Engineer: How does a nanobody grip a site that mixes charged side chains, hydrophobic patches and strand backbone? The target is a DUF4878 domain-containing protein from the Bacteroidota/Chlorobiota group.

Target: MKYMFLLLLLIAGCELIRIGPNSSGVIILSRETSIGSVYLFKAELDSNNSHAAVQILAKSDGTKYLARERYEMQSEMERLGRILANRTISLYRTDTLQNDSHRIILEFDYLKTYIFTTKKIDNQWYIVDIQNDKQ

Starting nanobody: QVQLVESGGGLVQAGGTLKLSCAASGSYWYWWSEAWYRQAPGKQRELVASIRRDLHLRYADSVKGRFTISKDNAENTLYLRMNSLKPEDTAVYYCKAIEHIMLVHYHYWGQGTQVTVSS

Modelled complex:
């Protein structure tokens, strides 16, 4: 079993670890890195945990969502979960946009590509935009 | 689950007219934008015409004055009326829609409809 999506750390609320695709190494599931924030978000969708998934999101202007806004977002996270949960990340790429802004490009099941724009806010990385590949 | 289905393609003589339709499944007509693209053999897919939610229209220079994009919200249908067709308009025509909900952008493509313009 090469993926460790729910170590004993889930019980204690600790960070998760996942093995990246194509020998890309170990990815720590945490908001300390841009790729880690996106992998953490995917892991929360895999666990059907929309409440936790929305905590990783922020507005594009660098402000956080209000509690009411996060509540309203849960249904959209459930929809996104129906699309992405339990699909294999077959490739990732990180593009630097600006200081503290990265695009994380994930390929799922060797077919579908999603682009996550991340921003560092208060020394932690948040997702501020999500789109499927528009080629 | 949203699906886009094009129809109205076919074979037409140069100078002729065609009207393409794109039906969207469901009742989701709050699209951020809708567009027609085309792809000729061996070429990259190119924008033909688009309409945004604010009704801003765009056309490729090669089709301005000949093609008209429109939509019917009651029928959930996007149209492309193509007049004065040229052999150079021969391509597979694709419908595209973008749904924007909060921070998530979903791009949807139809399967395409063939348009062939004989000289």
């Amino acid at each position: 079993m090469k993926y460790m999506f729910l170590l004993l750390l889930l019980i204690a609320g600790c960070e998760l670890i996942r093995i990246g695709p194509n020998s890309s190494g170990v990815i720590i599931l945490s908001r300390e890195t841009s790729i880690g924030s996106v992998y953490l978000f995917k892991a929360e969708l895999d666990s059907n945990n929309s409440h936790a998934a929305v905590q990783i999101l922020a507005k594009s202007d660098g402000t956080k969502y209000l509690a009411r806004e996060r509540y309203e977002m849960q249904s959209e996270m459930e929809r996104l979960g129906r699309i992405l949960a339990n699909r294999t990340i077959s490739l990732y790429r990180t593009d630097t946009l600006q200081n503290d802004s990265h695009r994380i490009i994930l390929e799922f099941d060797y077919l579908k590509t999603y682009i996550f724009t991340t921003k560092k806010i208060d020394n932690q990385w948040y997702i501020v935009d999500i789109q499927n590949d528009k080629q | 689950q949203v699906q886009l289905v094009e129809s109205g393609g076919g074979l037409v003589q140069a100078g002729g007219t065609l009207k393409l339709s794109c039906a969207a499944s469901g009742s989701y007509w709050y699209w951020w934008s809708e567009a027609w693209y085309r792809q000729a053999p061996g070429k990259q897919r190119e924008l033909v015409a688009s309409i945004r939610r604010d009704l801003h229209l765009r056309y490729a220079d090669s089709v301005k004055g000949r093609f008209t994009i429109s939509k019917d919200n009651a029928e959930n249908t996007l149209y492309l009326r193509m007049n004065s067709l040229k052999p150079e308009d021969t391509a597979v025509y694709y419908c595209k829609a973008i749904e924007h909900i909060m921070l998530v952008h979903y791009h949807y493509w139809g399967q395409g409809t063939q348009v062939t313009v004989s000289s």

Analyst: Every structure and outcome here is computed by a model, not measured. Numbering is sequential along each chain, not an antibody scheme. Changes are in the binder's CDR3 unless noted, and their contact partners are target residues. The parent sequence is the best design so far.

Engineer: What about Leu103His, Tyr106Lys, His107Pro and Tyr108Phe? Leu103 touches target Leu57 and Ile127; the others hydrogen-bond to Glu76, Gln131 and Arg79, respectively.

Analyst: That ranks far worse, with no reliable pose. Polar groups beside hydrophobic surface, or proline's constrained backbone, may be responsible.

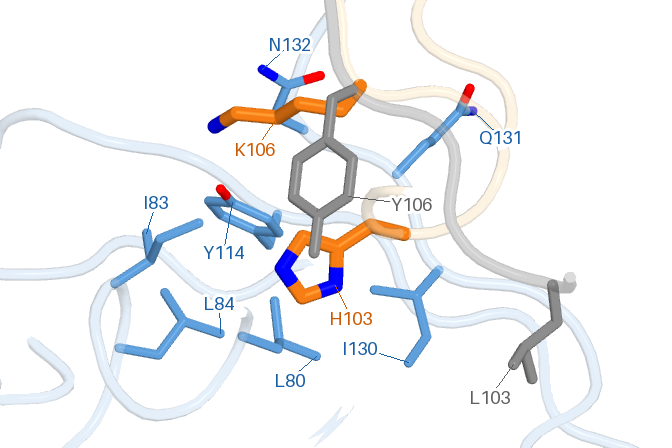
Leu103His and Tyr106Lys are laid onto the earlier pose near target Leu80 and Ile130, with old side chains gray, new ones orange and target residues blue. Each close-up shows one of several predicted models, with close polar atoms joined by dashes; the description keeps to bonds found in a majority of the models.

Engineer: And Ile101Phe, Leu103Asn, Val104Tyr and Tyr106Asp? Ile101 rests against target Glu76, and Val104 against Ile130.

Analyst: It also ranks far worse and cannot be placed confidently. Lost hydrophobic surface at binder positions 103 and 106 is a plausible cause, though nothing isolates it.

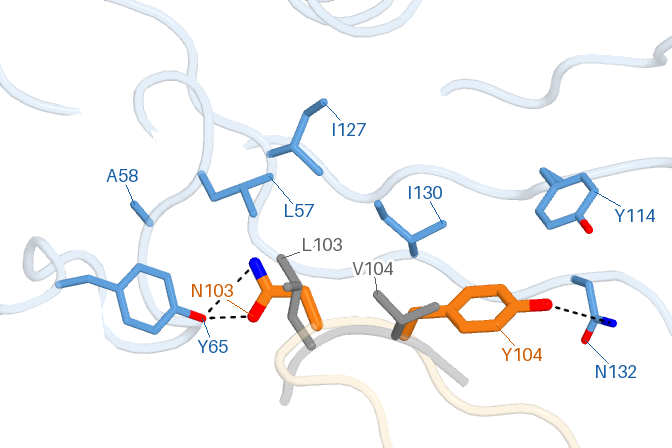
Leu103Asn and Val104Tyr appear near target Leu57, Tyr65 and Ile130.

Engineer: What does Met102Tyr do? The methionine lies against target Met73.

Analyst: It ranks better and becomes the parent sequence. Tyrosine keeps that contact and also touches and hydrogen-bonds to Glu72. A ring with a polar tip probably suits this partly hydrophobic, partly acidic helix.

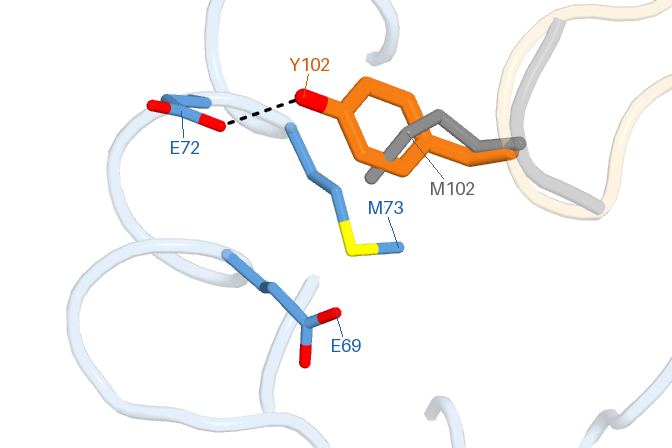
Met102Tyr is shown with target Glu69, Glu72 and Met73.

Engineer: How about Glu99Lys, Ile101Lys, Leu103Ile and Tyr106Ser? Glu99 forms a salt bridge with target Arg79, and Tyr106 covers Leu80 and Ile83.

Analyst: This round ranks far worse, without a dependable pose. Removing the ring may matter, but the changes cannot be separated.

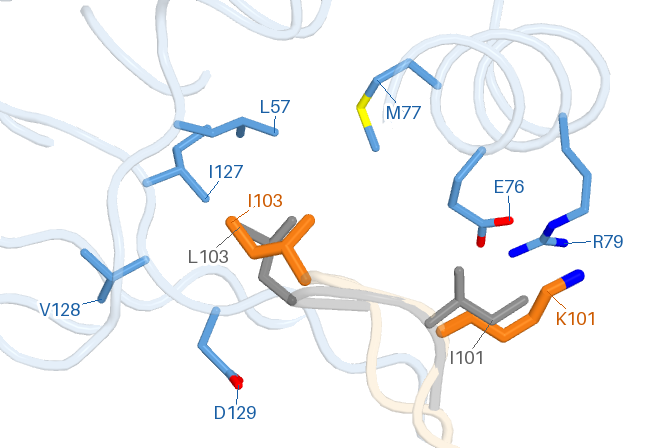
Leu103Ile and Ile101Lys appear with target Leu57, Glu76 and Ile127.

Engineer: And Tyr108Ser, where tyrosine hydrogen-bonds to target Arg79?

Analyst: The design ranks worse. Serine finds no lasting partner, and binder His107 loses contact with Lys134. Serine is probably too short to reach the target.

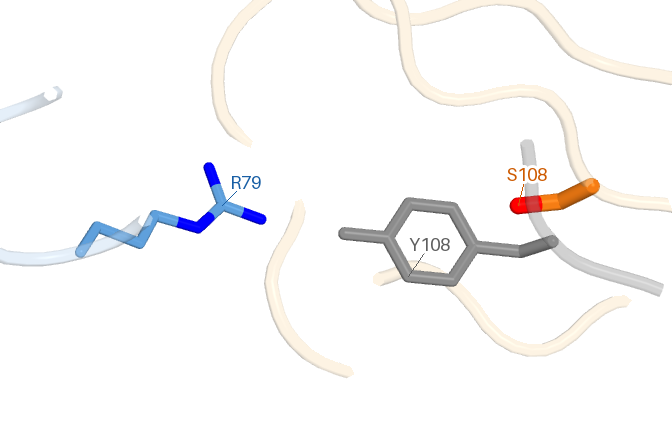
Tyr108Ser is shown with target Arg79.

Engineer: What of Leu103Phe, Tyr106Pro, His107Tyr and Tyr108Phe? Leu103 pairs backbones with target Ile130, and His107's backbone bonds to Asn132.

Analyst: They rank worse, and the pose shifts. Phe103 reaches Tyr65 and Met73 but loses its backbone pairing, while the other three contact Lys134. The salt bridge to Arg79 disappears. Extra bulk or proline's rigidity may displace the loop.

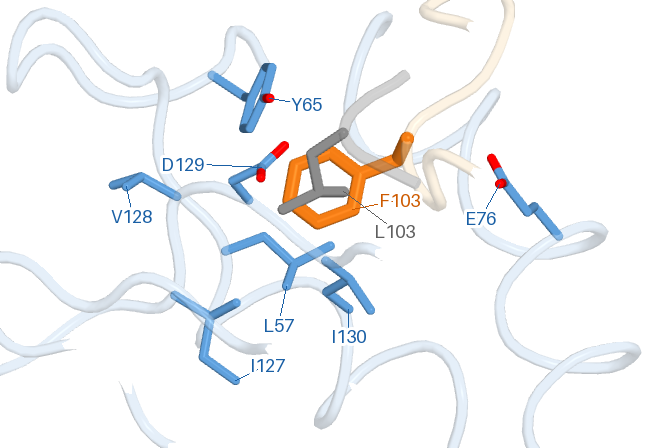
Leu103Phe appears among target Leu57, Tyr65, Glu76 and Ile130.

Engineer: What of Glu99Arg, Leu103Val, Tyr106Phe and His107Lys? The old residues' partners include target Arg79, Leu57, Glu76 and Gln131, respectively.

Analyst: Together they rank better, and all carry forward. Arg99 forms a salt bridge with Glu76, despite Arg79's nearby positive charge. Val103 keeps the backbone pairing and gains Tyr65, Phe106 lies against Leu80, Tyr114 and the strand from Ile130 to Asn132, and Lys107 preserves histidine's hydrogen bonds. Improved hydrophobic fit may outweigh the lost bonds, including binder Tyr108's to Arg79 and His105's to Asn132, but no single change earns the credit.

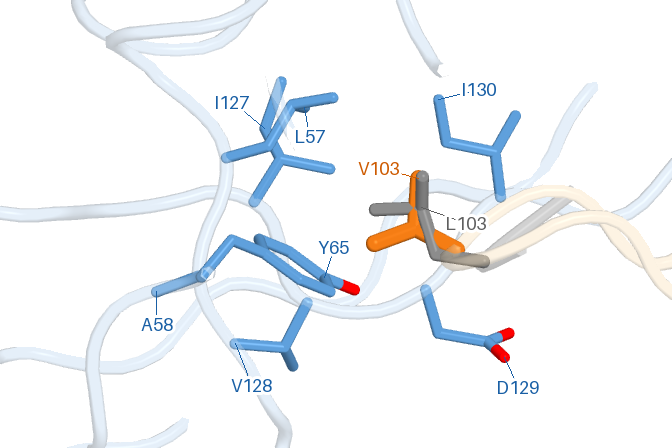
Leu103Val appears among target Leu57, Tyr65, Val128 and Ile130.

Engineer: How do Arg99Lys, Ile101Tyr and Phe106Tyr fare? Arg99 and Ile101 both meet target Glu76, while Phe106 touches Leu80.

Analyst: They rank worse. Lys99 keeps the salt bridge and Tyr101 adds a bond to Glu72's backbone, but Lys99 no longer rests on Arg79, nor Tyr106 on Leu80. That packing may matter more than added hydrogen bonds.

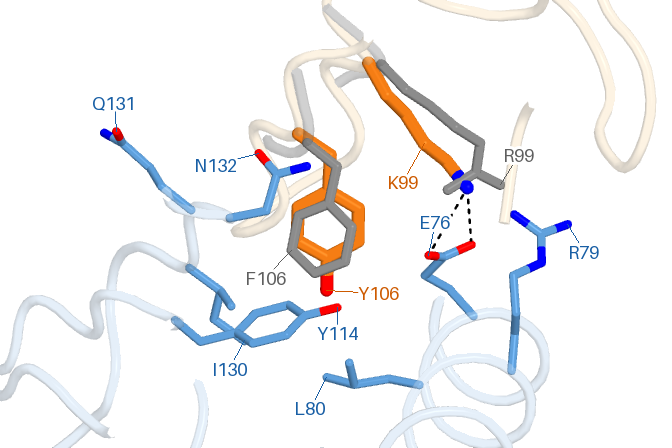
Phe106Tyr and Arg99Lys are shown with target Glu76, Arg79, Leu80 and Tyr114.

Engineer: And Ile101Arg, His105Ser, Phe106Trp and Lys107Ser? His105 hydrogen-bonds to target Asp129 and Ile130, and Lys107 to Gln131 and Asn132.

Analyst: That combination ranks far worse, and its placement is uncertain. The serines may weaken support along the strand, or tryptophan may crowd it.

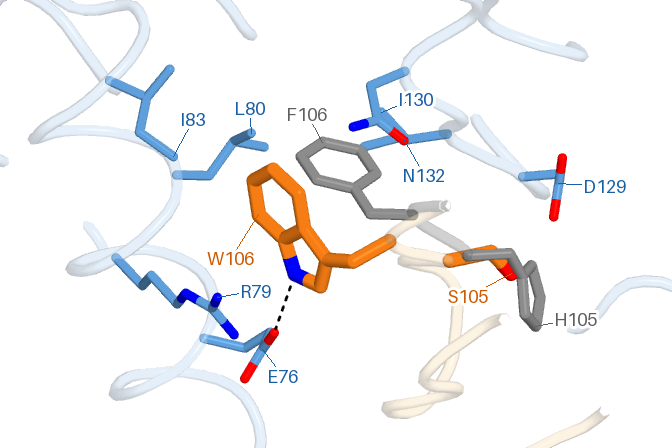
Phe106Trp and His105Ser appear near target Leu80, Asp129 and Ile130.

Engineer: What about Phe106His alone, at the ring touching target Leu80, Tyr114 and Ile130?

Analyst: Histidine ranks worse. It hydrogen-bonds to Tyr114 and Asn132 but gives up Leu80 and Ile130, suggesting that this spot prefers a nonpolar ring.

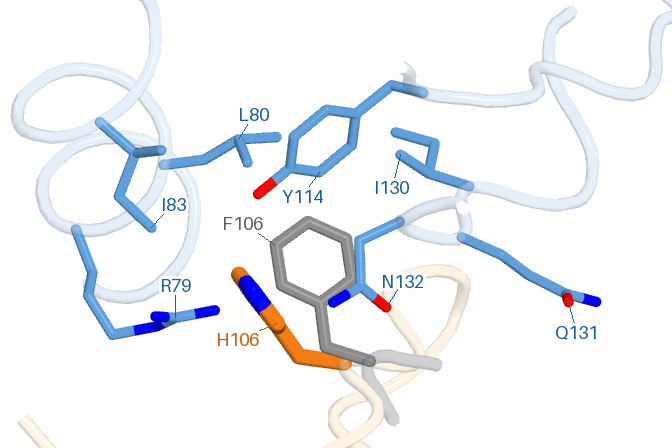
Phe106His is shown among target Leu80, Tyr114, Ile130 and Asn132.

Engineer: How about Tyr30Ser and Glu34Met in CDR1, with Ile101Arg? Only Ile101 has a steady partner, target Glu76.

Analyst: This ranks better and becomes the parent sequence. Arg101 still lies against Glu76, neither CDR1 residue engages the target, and binder Lys107 gains a bond to Lys134's backbone. Positive charge may suit the acidic helix, but no new salt bridge appears, and the contacts leave the gain largely unexplained.

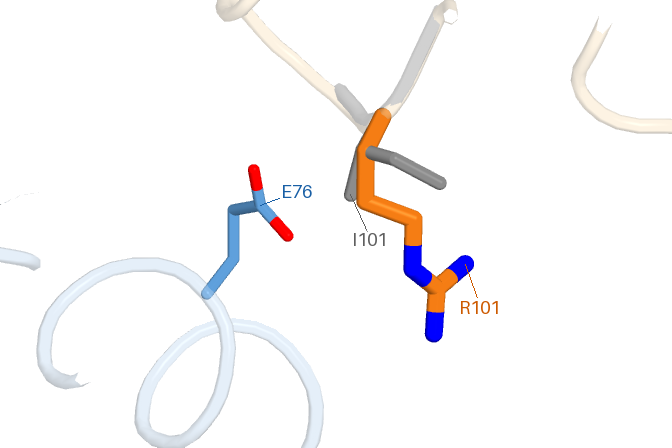
Ile101Arg is shown with target Glu76.

Engineer: And Tyr108Gln? The tyrosine now only grazes target Arg79.

Analyst: It ranks worse. Glutamine just brushes Asn132, while binder Lys96 and Lys107 lose bonds to the target's terminal backbone and Arg99 stops resting on Arg79. Tyrosine may support its neighbours indirectly.

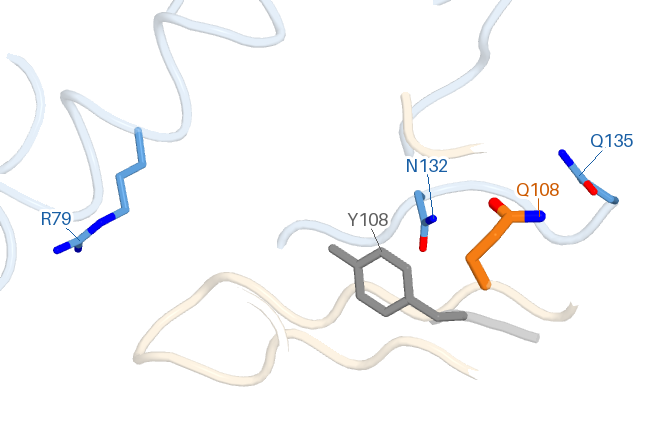
Tyr108Gln appears with target Arg79, Asn132 and Gln135.

Engineer: What happens with Val104Trp? Valine makes only faint contact with target Glu76, Met77, Leu80 and Ile130.

Analyst: Tryptophan ranks far worse. It presses against all of those plus Leu57 and Met73, while binder Arg99 loses its packing against Arg79. Crowding is possible, though the contacts alone do not explain the drop.

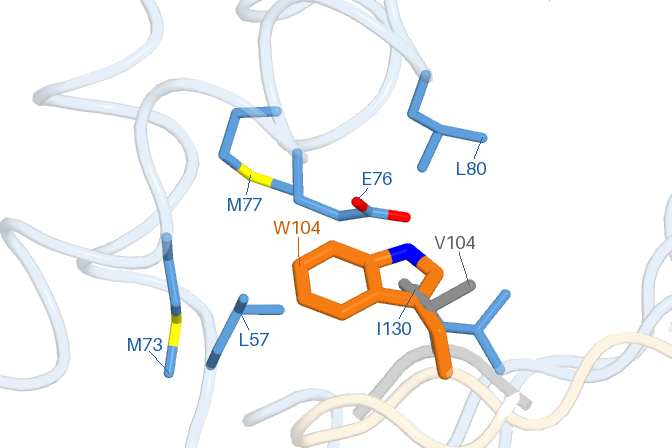
Val104Trp is shown among target Met73, Met77, Leu80 and Ile130.

Engineer: And Arg58Asn in CDR2, with Arg99Thr, Tyr102Leu and His105Lys? Arg58 has no stable partner; the others bond to target Glu76, Glu72 and Asp129, respectively.

Analyst: The set ranks far worse and yields no trustworthy pose. Replacing several partners of acidic residues at once may be the cause.

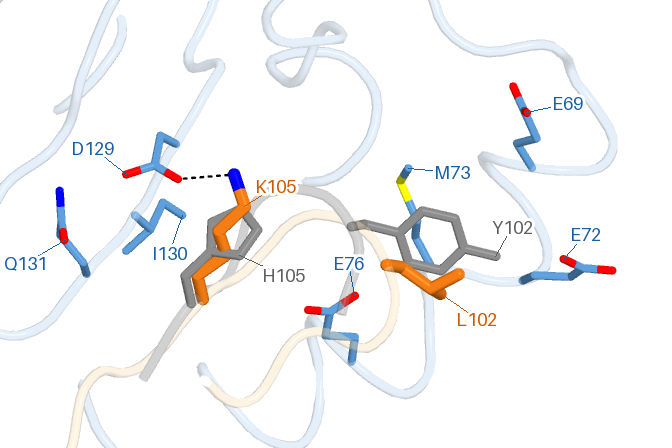
Tyr102Leu and His105Lys appear near target Glu72, Met73 and Asp129.

Engineer: What about Val103Gly? Valine nestles against target Leu57, Tyr65, Val128 and Ile130.

Analyst: Glycine ranks far worse. Backbone pairing with Ile130 survives, but the side-chain contacts vanish, as do binder Lys96's and Lys107's bonds to the target's last residues. An uncovered hydrophobic patch and a looser loop are likely reasons.

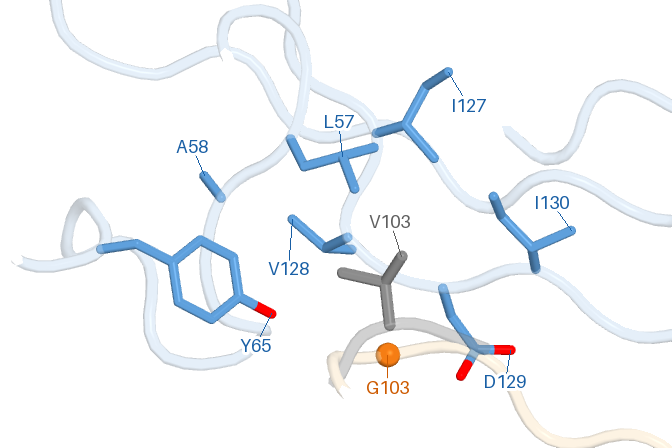
Val103Gly is shown with target Leu57, Tyr65, Val128 and Ile130.

Engineer: Which design leads overall?

Analyst: The one carrying Tyr30Ser, Glu34Met, Glu99Arg, Ile101Arg, Met102Tyr, Leu103Val, Tyr106Phe and His107Lys. It ranks far better than the start in predicted binding, with moderate confidence in its interface.

Its sequence: QVQLVESGGGLVQAGGTLKLSCAASGSYWSWWSMAWYRQAPGKQRELVASIRRDLHLRYADSVKGRFTISKDNAENTLYLRMNSLKPEDTAVYYCKAIRHRYVVHFKYWGQGTQVTVSS

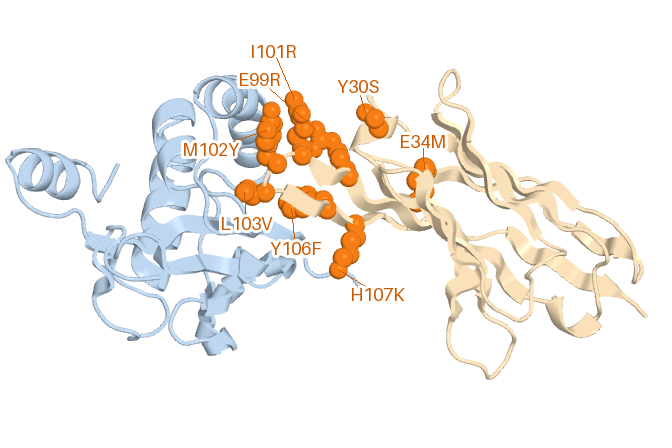
The final complex shows the target in pale blue and the binder in pale orange, with changed side chains as orange spheres.

Engineer: So what does this target want from a binder?

Analyst: The predictions favor a CDR3 that pairs backbones with target Ile130 through positions 103 and 105, with a compact hydrophobic side chain at 103 and a nonpolar ring at 106. They favor binder Tyr102 against the helix and keeping Tyr108. Binder His105 and Lys107 supply hydrogen bonds along the strand, and Lys96 reaches the target's end. Arginines at 99 and 101 appear to suit target Glu76, though that evidence comes only from combined changes. The predictions argue against glycine at 103, tryptophan at 104, and trading hydrophobic contact at 106 for hydrogen bonds.